Designing a minibinder against the UPF0145 protein Namu_0300

The starting design is a 70-residue minibinder whose three helices lie against exposed strands of Namu_0300, a UPF0145 protein from Actinomycetota. All structures and binding outcomes here are computed, and none is measured.

Target sequence: MEGSAPVTLPCSTTFDLPGYTIDRNLGICWGLVVRSVGFAKGFTGGFRSLKAGEVPQYTEVVDSARQTAMERMAAHAQQLGGNAVLGVRFDSSDVAENLAEVIAYGTAAVVHPS

Starting binder sequence: SDDDDDDPDFEAEMDAFLREYVRRLLERPRMRRVMGNYSPEELVEILRDSEREPVREYIRQKRRERRRQQ

In silico complex, binder last:
């Protein structure tokens, strides 16, 4: 079992958190990340992709952005006085050609072990 | 240009991009619910600070593409 992760908070995609009692809801917290995906380097079919235009660099960029967005959401929750985030959701889109966004959001909460 | 980062037109282009992005972001109902308690100007300032390099890199790429097509 690895040690605690002080830069992140417990998160749940539901409105409960197994092993914890929820004391307060503190409102919405969020983290937004924009990233260049880098595959537009003269891309006119020179970068052969998997079918349907799938590009591995895009996936790696989006996965990294999800982690950063969660960290920013957690920091926002801490600023609100929370120690957990409930109902976590992600939203992502292409802001422009070769520029992706990932947004993490949820409900900041105060919890304690059950 | 090798000095795009200091070009006043570059900063204006970045600012215009961020303002348009924030406008579109707040037109999305889910995002308005999530971050609509911030003004558009506040969101632009937040993103200018946090996403500075990715957006600048994107604009540099677009400037290079325009030069190559001419």
């Amino acid at each position: 079992m690895e040690g605690s992760a002080p830069v992140t908070l417990p998160c749940s995609t539901t409105f409960d958190l197994p092993g914890y009692t929820i004391d307060r809801n503190l409102g919405i917290c969020w983290g937004l990340v924009v990233r260049s995906v880098g595959f537009a380097k003269g891309f006119t079919g020179g970068f052969r992709s998997l079918k349907a235009g799938e590009v591995p660099q895009y996936t790696e960029v989006v996965d990294s952005a999800r982690q950063t967005a969660m960290e920013r959401m957690a920091a926002h929750a801490q600023q609100l006085g929370g120690n957990a985030v409930l109902g976590v959701r992600f939203d992502s889109s292409d802001v422009a050609e070769n520029l992706a966004e990932v947004i993490a959001y949820g409900t900041a909460a105060v919890v304690h072990p059950s | 240009s090798d000095d795009d980062d200091d070009d006043p037109d570059f900063e204006a282009e970045m600012d215009a991009f961020l303002r348009e992005y924030v406008r579109r972001l707040l037109e999305r109902p889910r995002m308005r619910r999530v971050m609509g308690n911030y003004s558009p100007e506040e969101l632009v300032e937040i993103l200018r600070d946090s996403e500075r390099e990715p957006v600048r890199e994107y604009i540099r790429q677009k400037r290079r593409e325009r030069r190559r097509q001419q």

In the first helix, the binder's F17 and Y21 rest on target V95, and R28 in the following loop pairs with target D91 and E101. Binder residues from the second helix to the start of the third gather around target W30. The third helix continues past target L32 and V34 to A96 and L99. Each round changes the parent, the best design so far, and is compared with it.

What does L47H do in the binder's third helix?

Prediction: It scores level with the parent, which stays. Histidine keeps the leucine's contact with target L32 and adds a hydrogen bond to target E101. Meanwhile, salt bridges from binder R28 to target E101 and from binder R30 to target D91 disappear, so gains and losses may cancel.

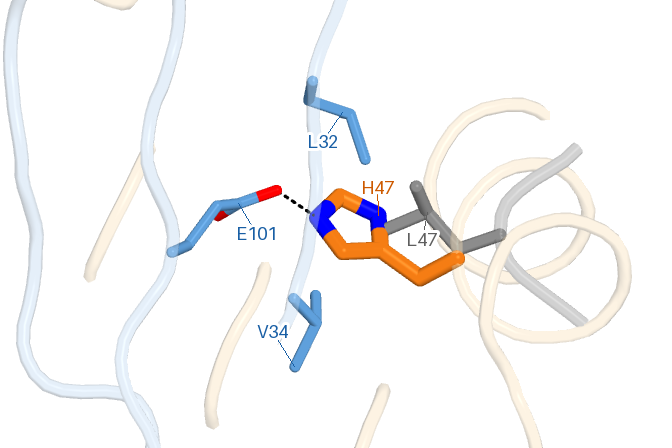
L47H is shown with target L32, V34 and E101, with the old side chain gray, the new one orange and target residues blue. These views use one predicted model apiece and draw its polar contacts as dashes; only those that persist from model to model count as bonds in the text.

How does Y21D fare in the first helix?

Prediction: It scores far below the parent. Tyrosine lies against target V34, V95 and E101 and hydrogen-bonds to the last. Aspartate keeps only the V95 packing and puts a negative charge near E101, which also loses its salt bridge to binder R28. Repulsion and lost packing probably both contribute.

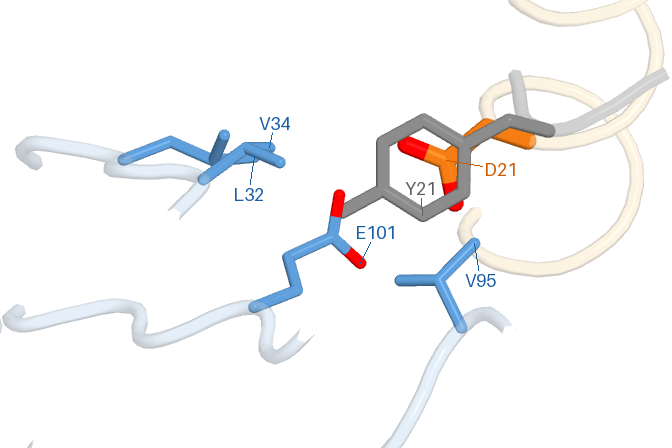
Y21D is shown near target L32, V34, V95 and E101.

What happens with R28N+M31I?

Prediction: The calculation strongly disfavors the pair. Neutral asparagine gives up the arginine's salt bridges to target D91 and E101. Methionine reaches target D91, I103 and Y105, whereas the shorter, branched isoleucine only grazes target S93. Either loss could account for the drop.

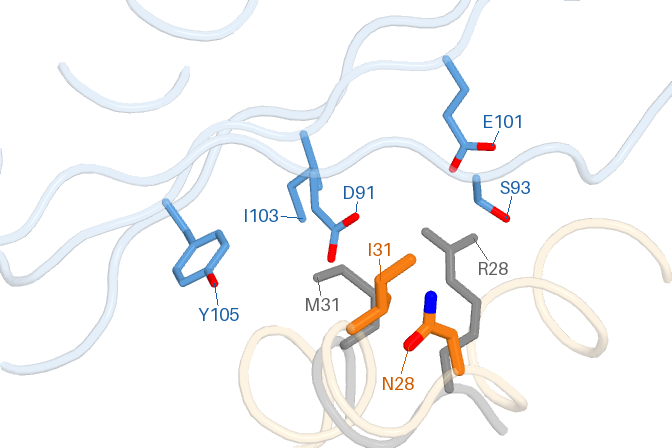
R28N+M31I is shown with target D91, S93, E101, I103 and Y105.

What comes of F17M?

Prediction: It scores far below the parent. Phenylalanine sits on target V95 and L99, but the variant cannot be placed reliably, so its contacts are unknown. A broad, rigid ring may cover this nonpolar patch better than a flexible chain.

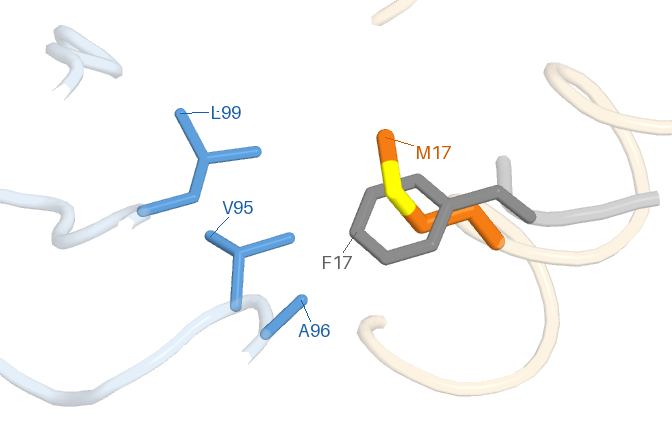
F17M is shown beside target V95, A96 and L99.

How does R28M+Y58P compare?

Prediction: It is heavily disfavored. Methionine touches target S93 but cannot form the arginine's salt bridges to target D91 and E101. Proline retains the tyrosine's contact with target L99, loses target A96 and may distort the third helix. The two effects cannot be separated.

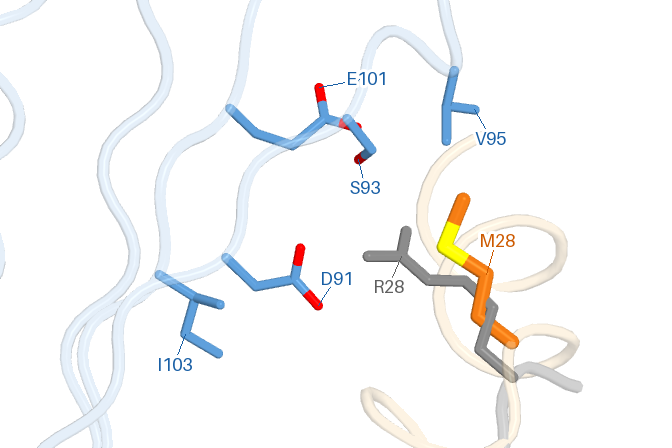
R28M is shown with target D91, S93, V95, E101 and I103.

What is the effect of L25F?

Prediction: The variant scores far below the parent. The leucine only brushes target L32, E101 and I103, and with phenylalanine no dependable binding arrangement emerges. Light contact need not mean spare room, and the ring may crowd the interface or the binder's own core.

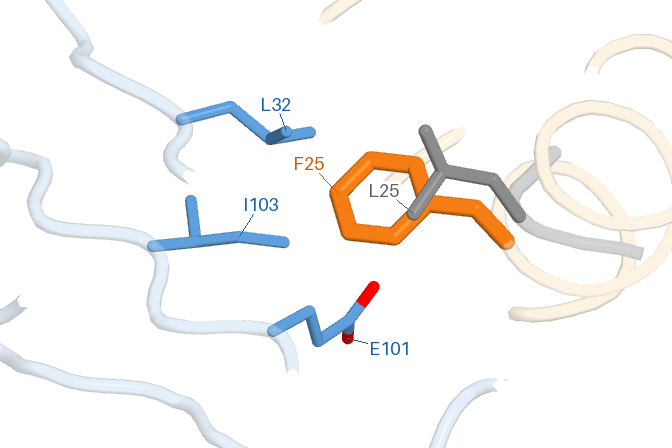
L25F, laid onto the parent's pose, is shown with target L32, E101 and I103.

Where does Y21W+R24N land?

Prediction: It scores plainly below the parent. Tryptophan preserves contact with target V34 and V95 and the hydrogen bond to target E101, and also reaches target L32. Asparagine drops the arginine's faint touch on target V95, and binder M31 leaves target Y105. These shifts offer no clear explanation.

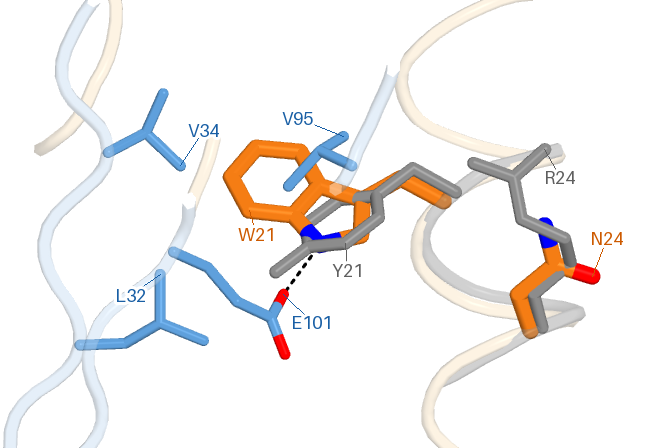
Y21W+R24N is shown with target L32, V34, V95 and E101.

What about Y58Q+Q61K in the third helix?

Prediction: The calculation disfavors it by a wide margin. Glutamine at 58 keeps target L99 but loses target A96, while position 61 trades a glancing contact with target S36 for similarly faint ones with E97 and N98. Losing the ring over a nonpolar patch is a plausible cause, though it is not tested alone.

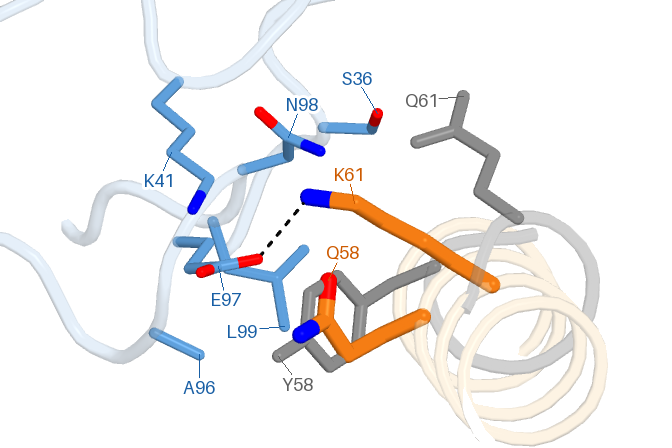
Y58Q+Q61K is shown with target S36, K41, A96, E97, N98 and L99.

How is L43F received?

Prediction: It scores far below the parent. Leucine nestles against target W30, alongside binder V34, M35 and Y38, while the variant has no trustworthy modelled position. Phenylalanine may be the wrong shape for this cluster despite being nonpolar.

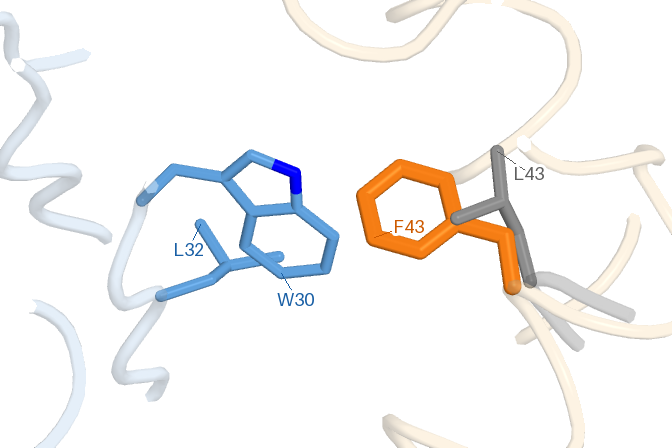
L43F is shown next to target W30 and L32.

What follows from E51V?

Prediction: It scores above the parent and is carried forward. Glutamate touches target V33 and V34, hydrogen-bonds to the V34 backbone and forms salt bridges with target R35 and R72. Valine keeps only the V34 packing, while binder L47 gains target W30 and binder E57 gains a hydrogen bond to target S36. Stripping water from the glutamate may cost more than its polar contacts repay, or valine may let the helix settle better.

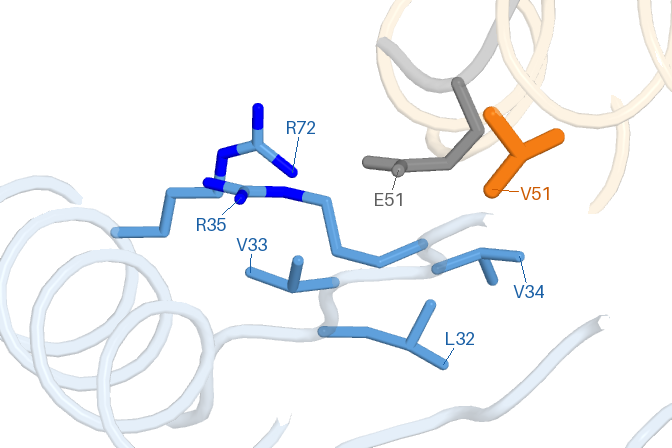
E51V is shown with target L32, V33, V34, R35 and R72.

What does Q61R do on this parent?

Prediction: The calculation has no preference, and the parent stays. Glutamine has no lasting target contact, and the longer arginine only skims target S36, E97 and N98, probably too lightly to matter.

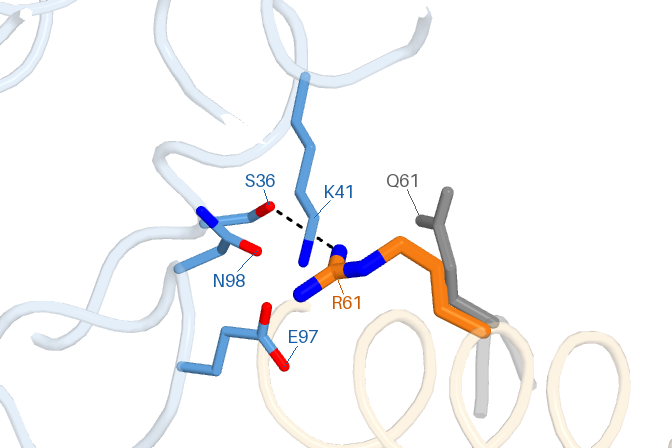
Q61R is shown near target S36, K41, E97 and N98.

How does Y21W+L43I turn out?

Prediction: It scores far below the parent. There, Y21 lies on target L32 and V95 and hydrogen-bonds to target E101, while L43 meets target W30. The variant's placement is too uncertain to read contacts from. A larger ring or a differently branched chain could each spoil the fit.

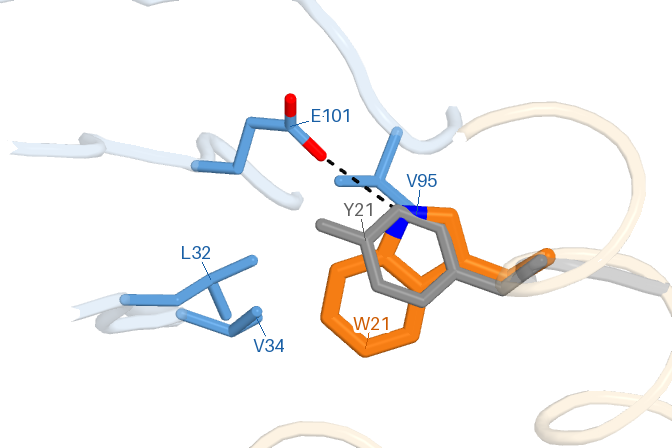
Y21W is shown with target L32, V34, V95 and E101.

What results from M14F+E57A?

Prediction: The pair is favored and becomes the parent, joining E51V. Position 14 has no consistent target contact before or after, and alanine gives up the glutamate's hydrogen bond to target S36, merely grazing it. The contacts do not explain the gain. Phenylalanine might fill out the binder's core, or alanine might steady its helix, but neither is tested separately.

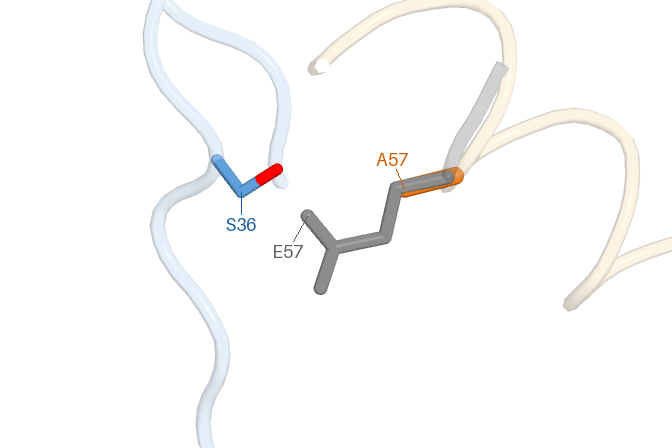
E57A is shown beside target S36.

How does V51L+Y58V perform?

Prediction: It scores below the parent. Leucine meets target V34 as valine does. At 58, valine keeps target L99 but exchanges target A96 for N98. Binder F17 also stops packing on target V95, and binder Y21 on target E101, suggesting a wider loosening that either change could cause.

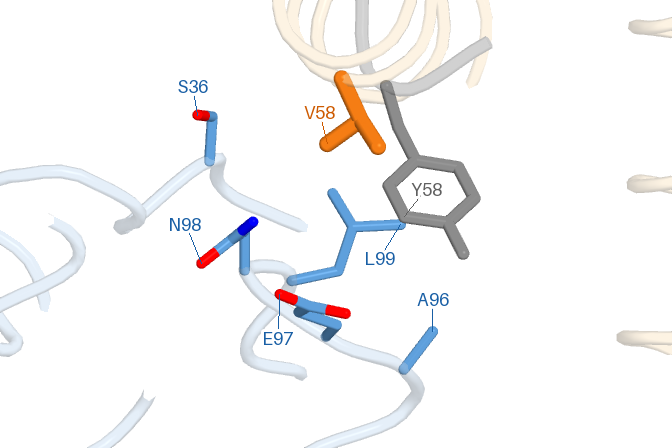
Y58V is shown with target S36, A96, E97, N98 and L99.

What does Q61R do alongside M14F and E57A?

Prediction: It is about even with the parent and is not kept. Arginine again brushes target S36, E97 and N98, where glutamine makes no sustained contact.

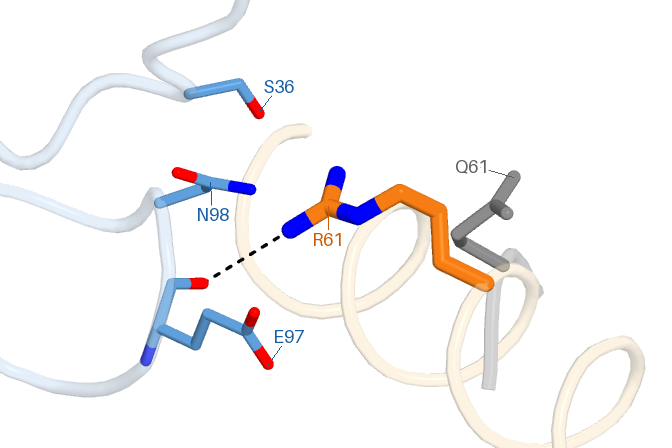
Q61R is shown with target S36, E97 and N98.

And Q61R+Q69A?

Prediction: The pair scores level with the parent, which remains. Unlike glutamine, arginine at 61 hydrogen-bonds to the backbone of target E97, while position 69 stays off the target. A bond at the interface's edge may add little because water offers a similar one.

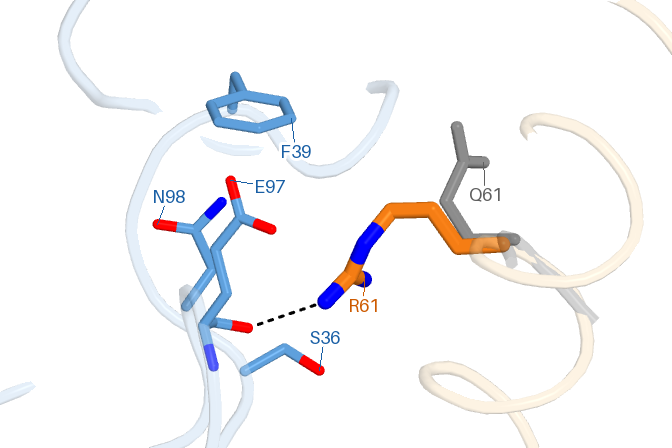
Q61R is shown with target S36, F39, E97 and N98.

What does R68A do near the binder's C-terminus?

Prediction: It is neither favored nor disfavored, so the parent stands. Neither arginine nor alanine holds a contact with the target, and this positive charge appears dispensable.

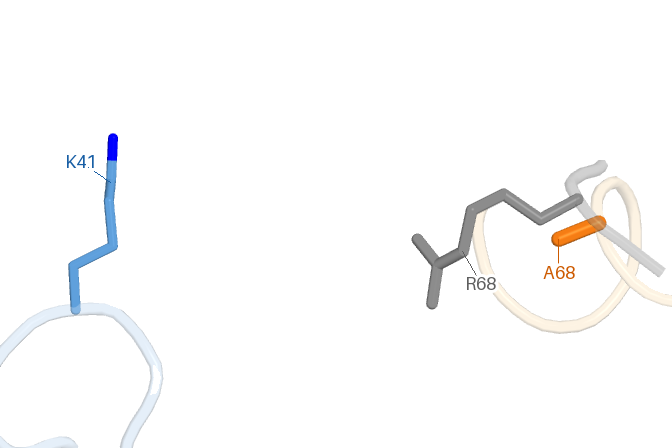
R68A is shown with target K41.

What about Q69A by itself?

Prediction: It scores about the same as the parent and is not adopted. Neither side chain engages the target, consistent with a position outside the interface.

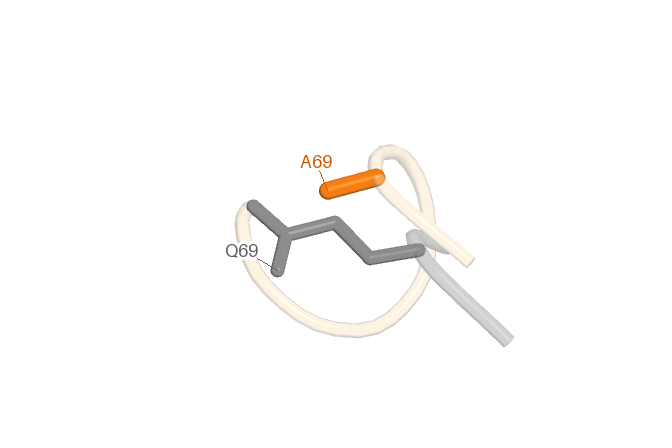
Q69A is shown, with no target residue close enough to draw.

How does M35F+Y58A fare?

Prediction: It scores below the parent. Phenylalanine keeps the methionine's contact with target W30 and adds target I103, but binder I46 replaces binder L43 against W30. Alanine at 58 keeps target L99 and loses target A96, and a salt bridge between binder K62 and target E97 disappears. Disturbance at either site could be responsible.

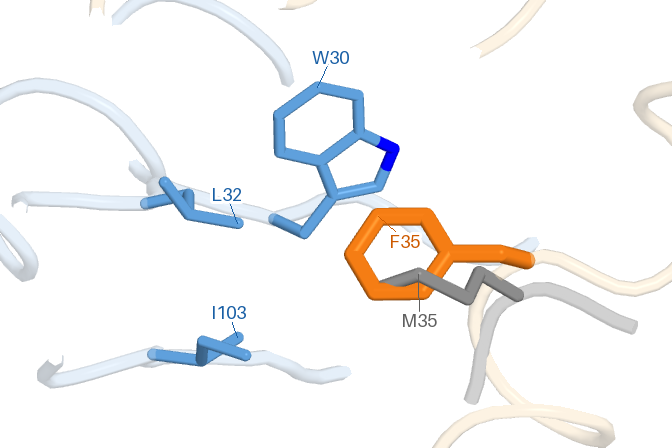
M35F is shown with target W30, L32 and I103.

The best design overall is M14F+E51V+E57A, which scores above the start and has a confidently modelled interface.

Final binder sequence: SDDDDDDPDFEAEFDAFLREYVRRLLERPRMRRVMGNYSPEELVEILRDSVREPVRAYIRQKRRERRRQQ

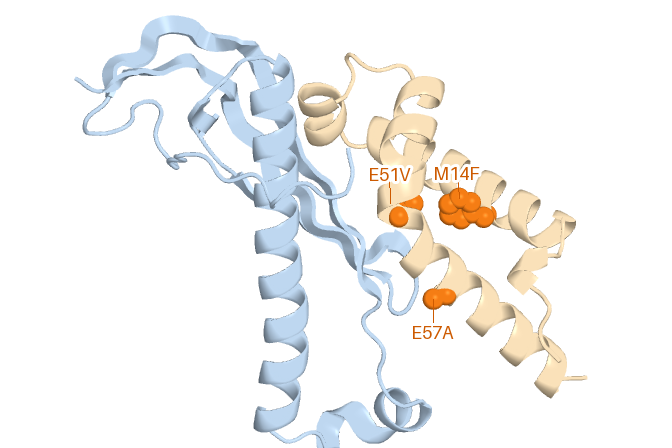
The final complex is shown with the target pale blue, the binder pale orange and side chains that differ from the start as orange spheres.

The predictions favor a binder that covers the target's nonpolar strand surface with closely fitted side chains. Binder F17 supplies a ring for target V95, A96 and L99, and binder Y21 combines packing with a hydrogen bond to target E101. Binder Y58 also covers target A96 and L99, and every variant replacing it falls, though always with a second change. Target W30 is surrounded by binder V34, M35, Y38, L43 and L47, with histidine tolerated at 47.

Positive charge appears suited to target D91 and E101, met by binder R28 with R30 also at D91, although the evidence for R28 comes from paired changes. Against target V34, the calculation prefers a small nonpolar valine at binder position 51 to a glutamate, despite the salt bridges lost. It favors F14 with A57 as a pair and is indifferent to Q61R, R68A and Q69A. It argues against an acid at binder position 21, methionine at 17 and phenylalanine at 25 or 43.